Researcher: The surface to be covered is mostly one helical face of the nucleotidyltransferase domain protein from Meiothermus, where leucine and isoleucine side chains lie among charged ones. The binder is a 66-residue minibinder.

The target sequence is: MATLAGETLESIVALIRERLSPLAIYLFGSQAEGQAQPGSDLDIAVLGSAPYDPWALFVLAQDLVVLQESQPEVDLVDLATAPPALRARVVTQGWRVYCANRLRCDLFEIRVLKEYAYLQEERRPILEDIQRRGRIYG

The starting design is: MSEEEIERRERRKAVAFRAAEIVWRRNRDYFSIDREEFIEQFLEAFDESEDIIEAAADLLEELLNQ

Co-folded model of the target and the binder:
Amino acid sequence: MATLAGETLESIVALIRERLSPLAIYLFGSQAEGQAQPGSDLDIAVLGSAPYDPWALFVLAQDLVVLQESQPEVDLVDLATAPPALRARVVTQGWRVYCANRLRCDLFEIRVLKEYAYLQEERRPILEDIQRRGRIYG
Amino acid sequence: MSEEEIERRERRKAVAFRAAEIVWRRNRDYFSIDREEFIEQFLEAFDESEDIIEAAADLLEELLNQ
């Protein structure tokens, strides 16, 4: 089966909660967009109160591979350190499969949207000028 | 007010409206007010503070504590 079964998803969420105690867990990419095929990576994003130890994320990602019969590659992203565009993609197109506190999760999503939109606003005159002159700052 | 300032305000109000729509979609089953009333209150809070996060936090705390 190319897509994530509900029982497997529950096991994935449970292991992430045990290891990371996150505020939120998202599926994103092909699994969240209904485009998963055999061999598709499993893209998971997590949010904690602080950035996670990259080694802990790496080890957990490998453990998540073995939970799944097809053993797809698992990409485990820390939203606390992810680039603004990736955070925006996750919150707008991803599936929030776990949320420890509704208020805090909703505020995080709003903050991500604001920050990305305002960043694009700040860059608007710079991008237009670059198209004419090739300058970059800010 | 300059043309750039007017355009920036319009873009930021559009962002606030999209934020309000996301908040409504996440929470409609928990709110006691309808969509139109919620969006009006959210945008009024944004107009007063010009801060989407502050507007969202204040209103969400009120409505979700019910």

How do they meet?

Modeller: Every structure and effect on binding here is computed, not measured. Binder helix 1 lays V15, A19, I22 and V23 along the target's nonpolar I110, L113 and A117, while helix 3 covers target L103, L107 and I110. At one end, binder R11 and R12 form salt bridges with target E121. At the other, binder R26 pairs with target E109, and binder N27 hydrogen-bonds to target D106. This design is the running best to begin with.

Researcher: What does I22R do, in helix 1?

Modeller: It is predicted to weaken binding. Binder I22 rests against target L113, and with arginine there the binder cannot be placed reliably. A long, charged side chain probably makes a poor partner for that leucine.

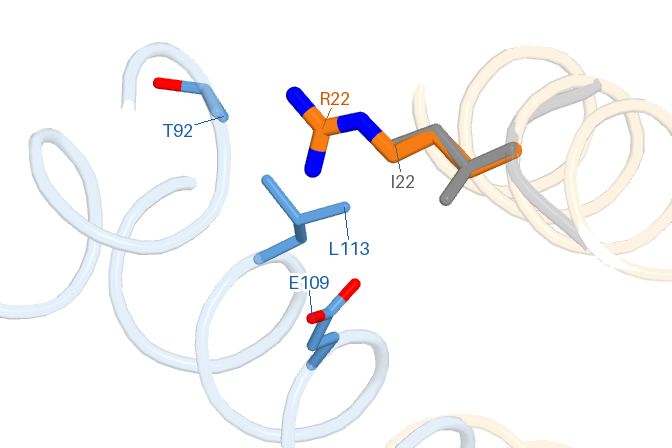
I22R near target T92, E109 and L113, overlaid on the earlier pose, with the old side chain gray, the new one orange and target residues blue. Here and below, any dashes link polar atoms that lie close in one sampled model; the discussion ignores those that don't recur across predictions.

Researcher: What about R12K, N27D and L60R together?

Modeller: Predicted binding weakens. Originally, binder R12 pairs with target E121, N27 hydrogen-bonds to target D106, and L60 touches target L103. The variant has no dependable pose. Aspartate could repel D106, and arginine could spoil the contact between leucines, but these effects cannot be separated.

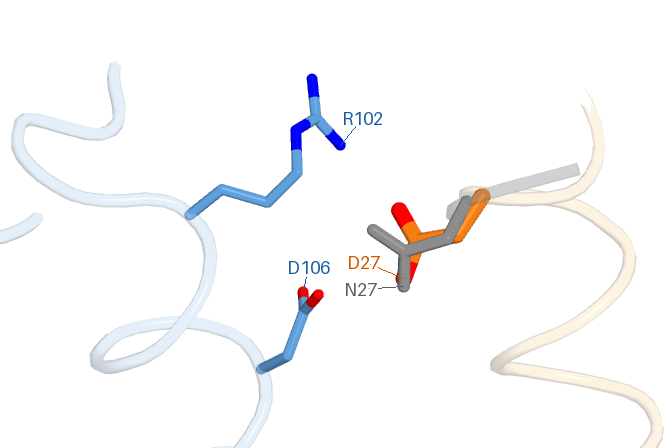
N27D beside target R102 and D106, with the variant laid onto the earlier pose.

Researcher: And R12Y alone?

Modeller: That mutation is predicted to weaken binding. Tyrosine cannot replace the salt bridge from binder R12 to target E121, and where the variant would sit is uncertain. As a single change, it suggests that arginine's charge or reach matters here.

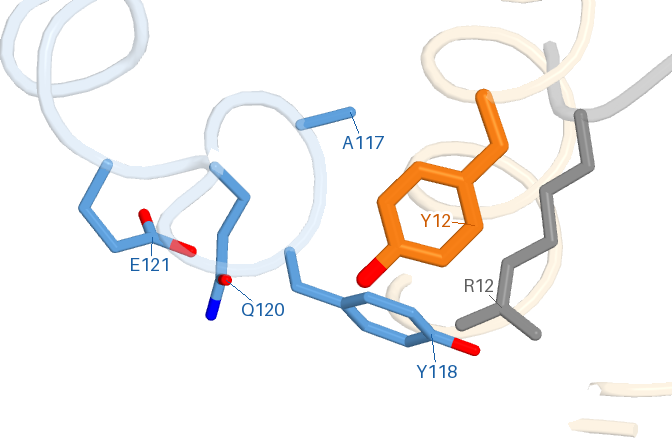
R12Y with target A117, Y118, Q120 and E121.

Researcher: How does a variant with R26E, Y30W and F46K fare?

Modeller: Weaker binding is predicted. Binder R26 has a salt bridge to target E109, which glutamate would be likely to repel. Loop residue Y30 hydrogen-bonds to target R102, while F46 in helix 2 has no lasting target contact, so lysine there might instead disturb the binder's fold. With no trustworthy pose, these remain inferences.

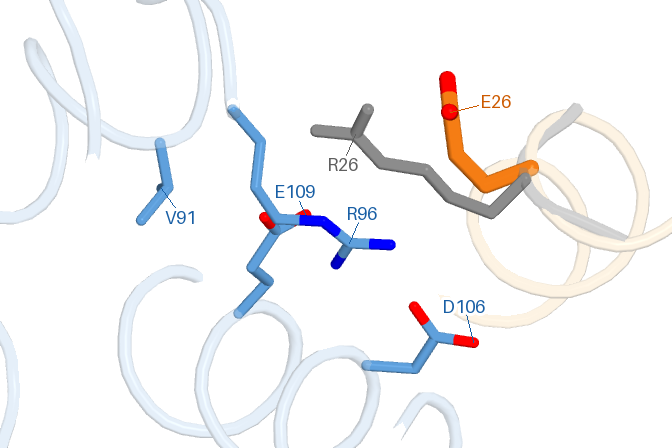
R26E superimposed on the earlier pose, near target V91, R96, D106 and E109.

Researcher: Suppose the mutations are R12I, V15I and Y30Q.

Modeller: They are predicted to weaken binding, and leave the binder's position unresolved. Isoleucine at 12 has no charge to offer target E121. Binder V15 lies against target A117, where a larger side chain may fit less well, and glutamine removes the ring beside target R102.

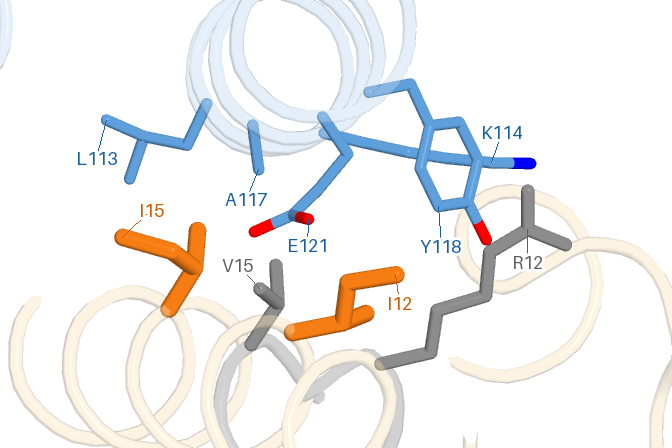
V15I and R12I with target L113, K114, A117, Y118 and E121.

Researcher: What happens with R12L, R26Q and Y30M?

Modeller: Binding is expected to weaken. The arginines that pair with target E121 and E109 both become neutral, and the tyrosine that hydrogen-bonds to target R102 is gone. No clear arrangement emerges, plausibly because polar contacts at both ends are removed at once.

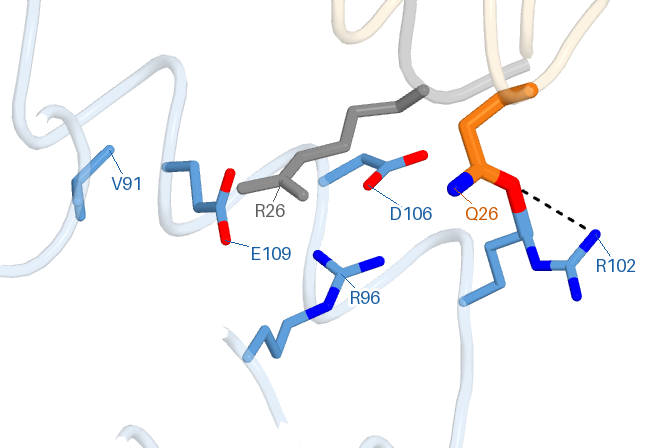
R26Q among target V91, R96, R102, D106 and E109.

Researcher: What does N27R do by itself?

Modeller: It weakens predicted binding. Binder N27, late in helix 1, sits against target R102 while hydrogen-bonding to D106. The variant cannot be positioned with confidence. Arginine may be too long for this spot, and would bring positive charge close to R102.

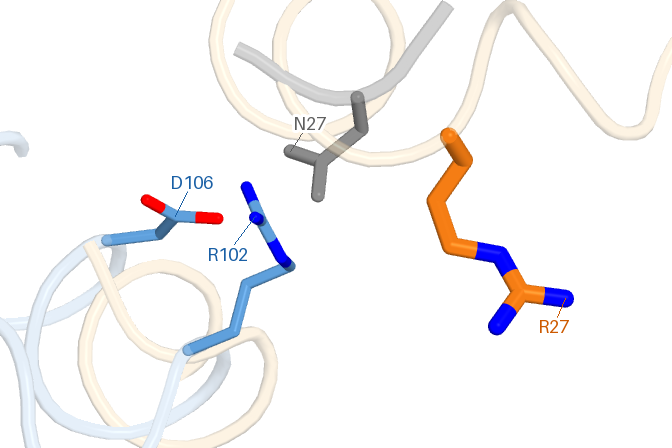
N27R mapped onto the earlier pose beside target R102 and D106.

Researcher: And R11V with E61L and L64P?

Modeller: This set is predicted to weaken binding, with no reliable new contacts to read. Valine cannot keep binder R11's salt bridge to target E121. In helix 3, E61 originally meets target L103 and L64 meets target R102. Proline lacks a backbone amide hydrogen and may fray that end of the helix.

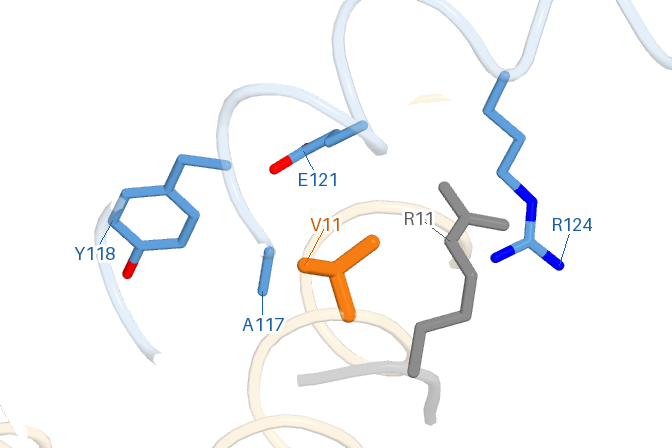
R11V with target A117, Y118, E121 and R124.

Researcher: What about R11S, E61P and L64H at the same positions?

Modeller: The prediction is weaker binding, and the pose is unsettled. Serine gives up the charge facing target E121, proline could distort helix 3 beside target L103, and histidine changes the contact with target R102. Any of these could contribute. The starting design remains the running best.

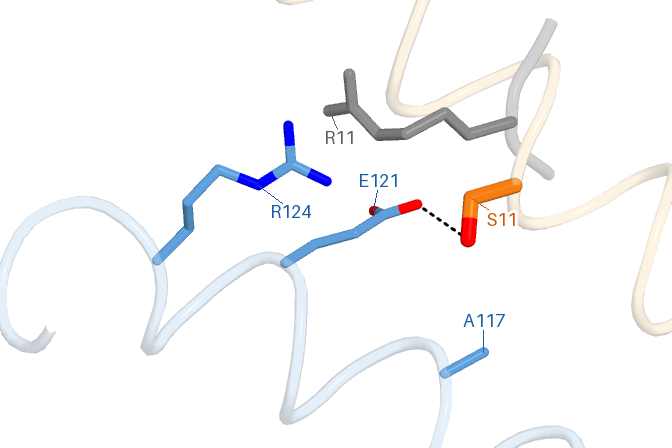
R11S near target A117, E121 and R124.

Researcher: How do E3P, R18Q and L64F fare?

Modeller: They are predicted to strengthen binding greatly, and this variant becomes the running best. Where binder L64 touches only target R102, F64 also reaches L103, perhaps because the ring offers a broader nonpolar surface. Q18 grazes target T92 and L113, whereas R18 has no persistent contact. Position 3 has no steady target contact before or after.

Elsewhere, binder R25 and R26 gain hydrogen bonds to the backbone of target T92 and V91, respectively. Helix 1 may be seated better, but no single mutation can take the credit.

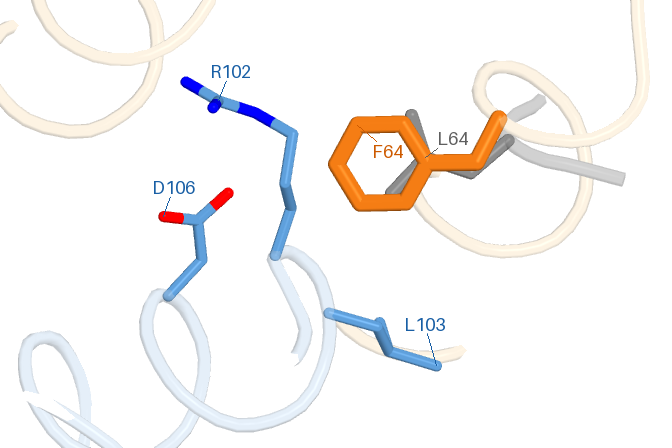
L64F with target R102, L103 and D106.

Researcher: On that background, what does I22L do?

Modeller: Predicted binding is essentially unchanged, so the running best keeps I22. The isoleucine touches target T92 and L113, while leucine leans on target E109 instead. The two are equal in size and both nonpolar, and they seem to trade comparable contacts.

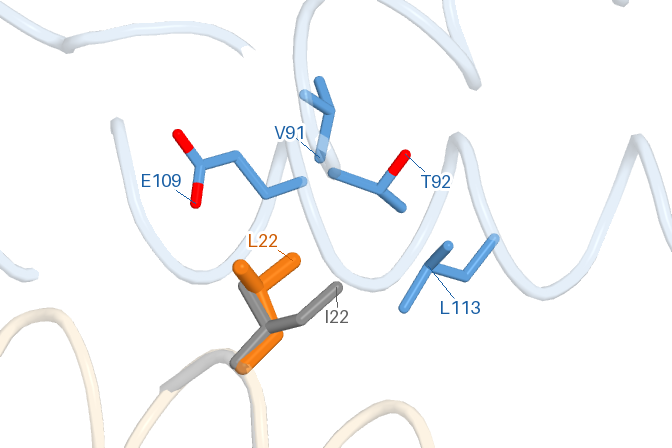
I22L among target V91, T92, E109 and L113.

Researcher: What about R12T, F42V and E61L?

Modeller: Together they are predicted to weaken binding sharply. In the running best, binder R12 lies against target Y118 and pairs with E121, F42 reaches from helix 2 to target I110, and E61 touches target L103. The variant finds no convincing placement. Shorter side chains at 12 and 42 probably sacrifice both the charge pair and some nonpolar coverage.

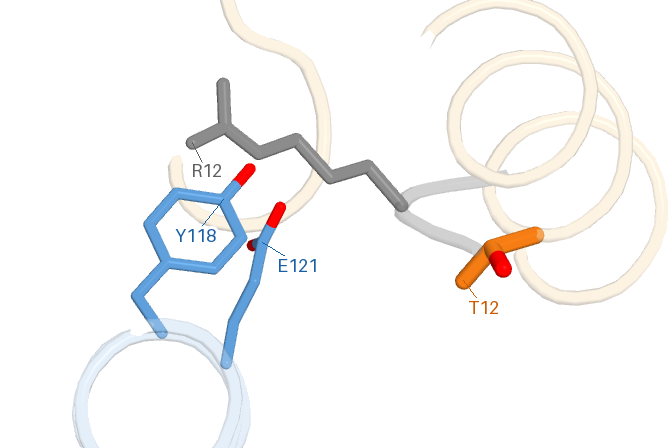
R12T near target Y118 and E121, overlaid on the earlier pose.

Researcher: And R8K, R11K and D51N?

Modeller: Modelled binding weakens. Binder R8 and R11 both form salt bridges with target E121, and loop residue D51 forms one with target K114. None of the replacements holds a steady contact. Binder I22 also loses target L113, and I52 loses target I110. Lysine keeps the charge but may lack the reach and hydrogen-bonding geometry of arginine, although D51N could equally be responsible.

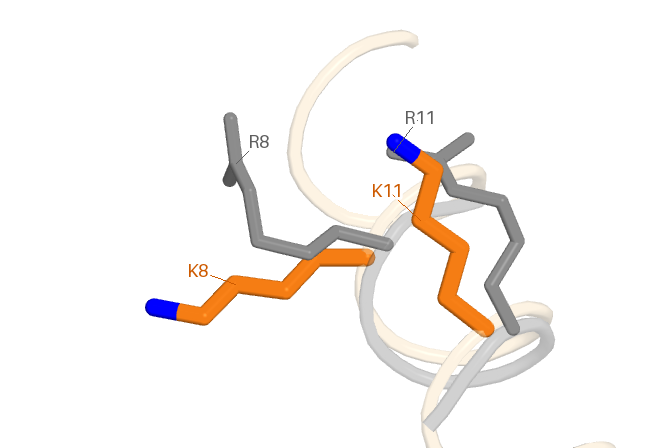
R11K and R8K, with the old binder laid onto the new pose.

Researcher: What does A56G do, in helix 3?

Modeller: It is predicted to strengthen binding and is carried forward. Alanine and glycine both only brush target L107 and I110. Nearby, binder I53 gains target K114 and loses I110, while binder R8 loses its salt bridge to target E121. Removing the methyl group may let the helix settle differently, but the contacts do not clearly explain the gain.

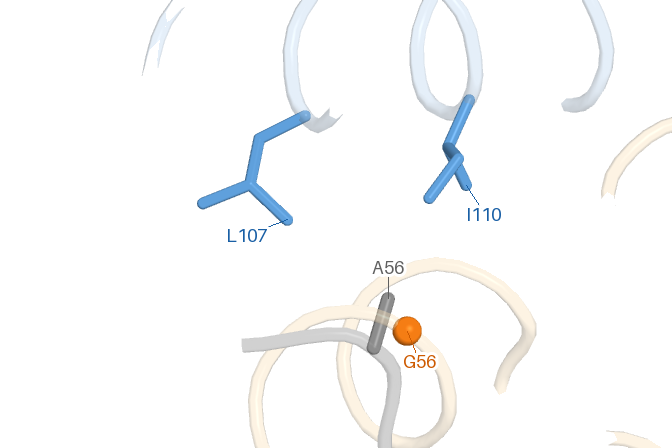
A56G beside target L107 and I110.

Researcher: Suppose R12L, V15L and F42H are added.

Modeller: Much weaker binding is predicted, without a credible pose. Binder R12 contacts target Y118 and E121, and leucine cannot keep its salt bridge. V15 fits against target L113 and A117, where leucine may be too bulky. Histidine at 42 would offer target I110 a smaller, more polar ring than phenylalanine does.

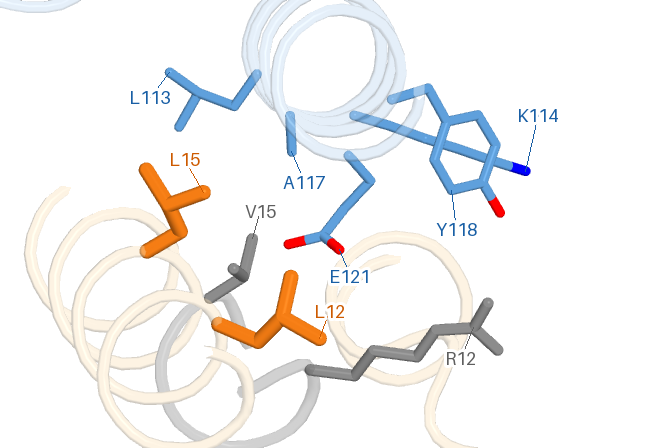
V15L and R12L with target L113, K114, A117, Y118 and E121.

Researcher: What happens with Y30P, G56R and A57L?

Modeller: They are predicted to weaken binding severely. Binder G56 lies close to target L107 and I110, and A57 rests on L107, so larger side chains could push helix 3 away. Proline might also reshape the loop where Y30 meets target R102. The variant's placement is too uncertain to confirm either idea.

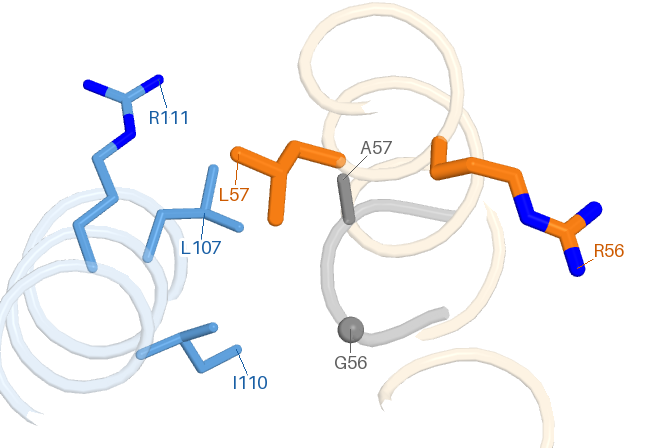
A57L and G56R near target L107, I110 and R111.

Researcher: And with Y30V, I52P and I53V?

Modeller: This variant is predicted to strengthen binding and becomes the running best. Binder V30 keeps the contact with target R102, so a ring appears unnecessary there. P52 touches target I110, as I52 does, and adds K114. V53 keeps target R111 and exchanges K114 for I110. Binder R11 also regains its salt bridge to target E121, and A19 its contact with target I110.

Proline is often well tolerated at the start of a helix, which may be why it suits position 52, though its own contribution is not isolated.

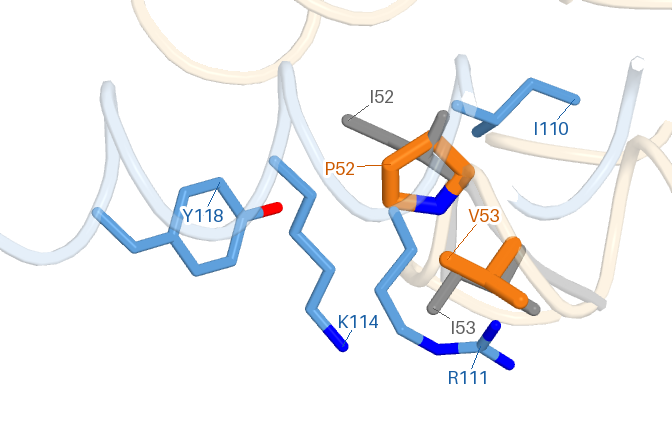
I53V and I52P with target I110, R111, K114 and Y118.

Researcher: Which design is best overall?

Modeller: That one, carrying E3P, R18Q, Y30V, I52P, I53V, A56G and L64F. Its interface is modelled with confidence, and it is predicted to bind far more strongly than the starting design.

Its sequence is: MSPEEIERRERRKAVAFQAAEIVWRRNRDVFSIDREEFIEQFLEAFDESEDPVEAGADLLEELFNQ

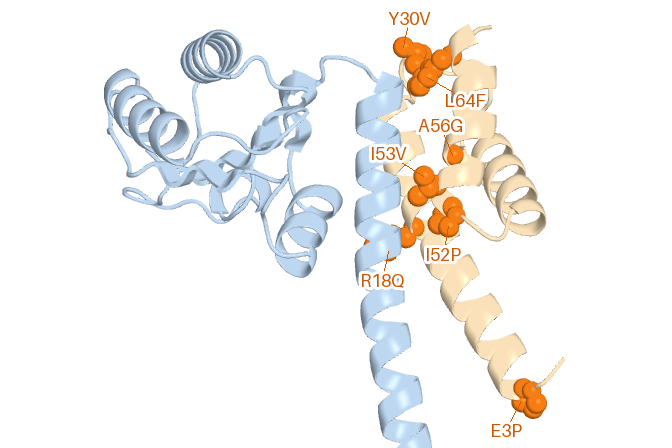
The final complex, with the target pale blue, the binder pale orange and side chains that differ from the start as orange spheres.

Researcher: What does this target want from a binder?

Modeller: The predictions favor a nonpolar center with matched polar contacts around it. Binder A19, V23, F42, P52 and V53 gather around target I110, while V15 covers target A117. Position 22 suits a medium nonpolar side chain, either isoleucine or leucine. Helix 3 does best with small residues at 56 and 57, beside target L107, and larger nonpolar ones, L60 and F64, over target L103.

Around that center, the favored design keeps arginines at 8, 11 and 12 facing target E121, R26 paired with target E109, N27 hydrogen-bonded to target R102 and D106, and D29 and D51 opposite target R102 and K114, respectively.

The clearest things to avoid, from single mutations, are arginine at 22 or 27 and tyrosine at 12, and every variant that replaces R12 is predicted to bind more weakly. Combined mutations argue more tentatively against bulk at 15, 56 or 57, replacing R26 or F42, and proline late in helix 3.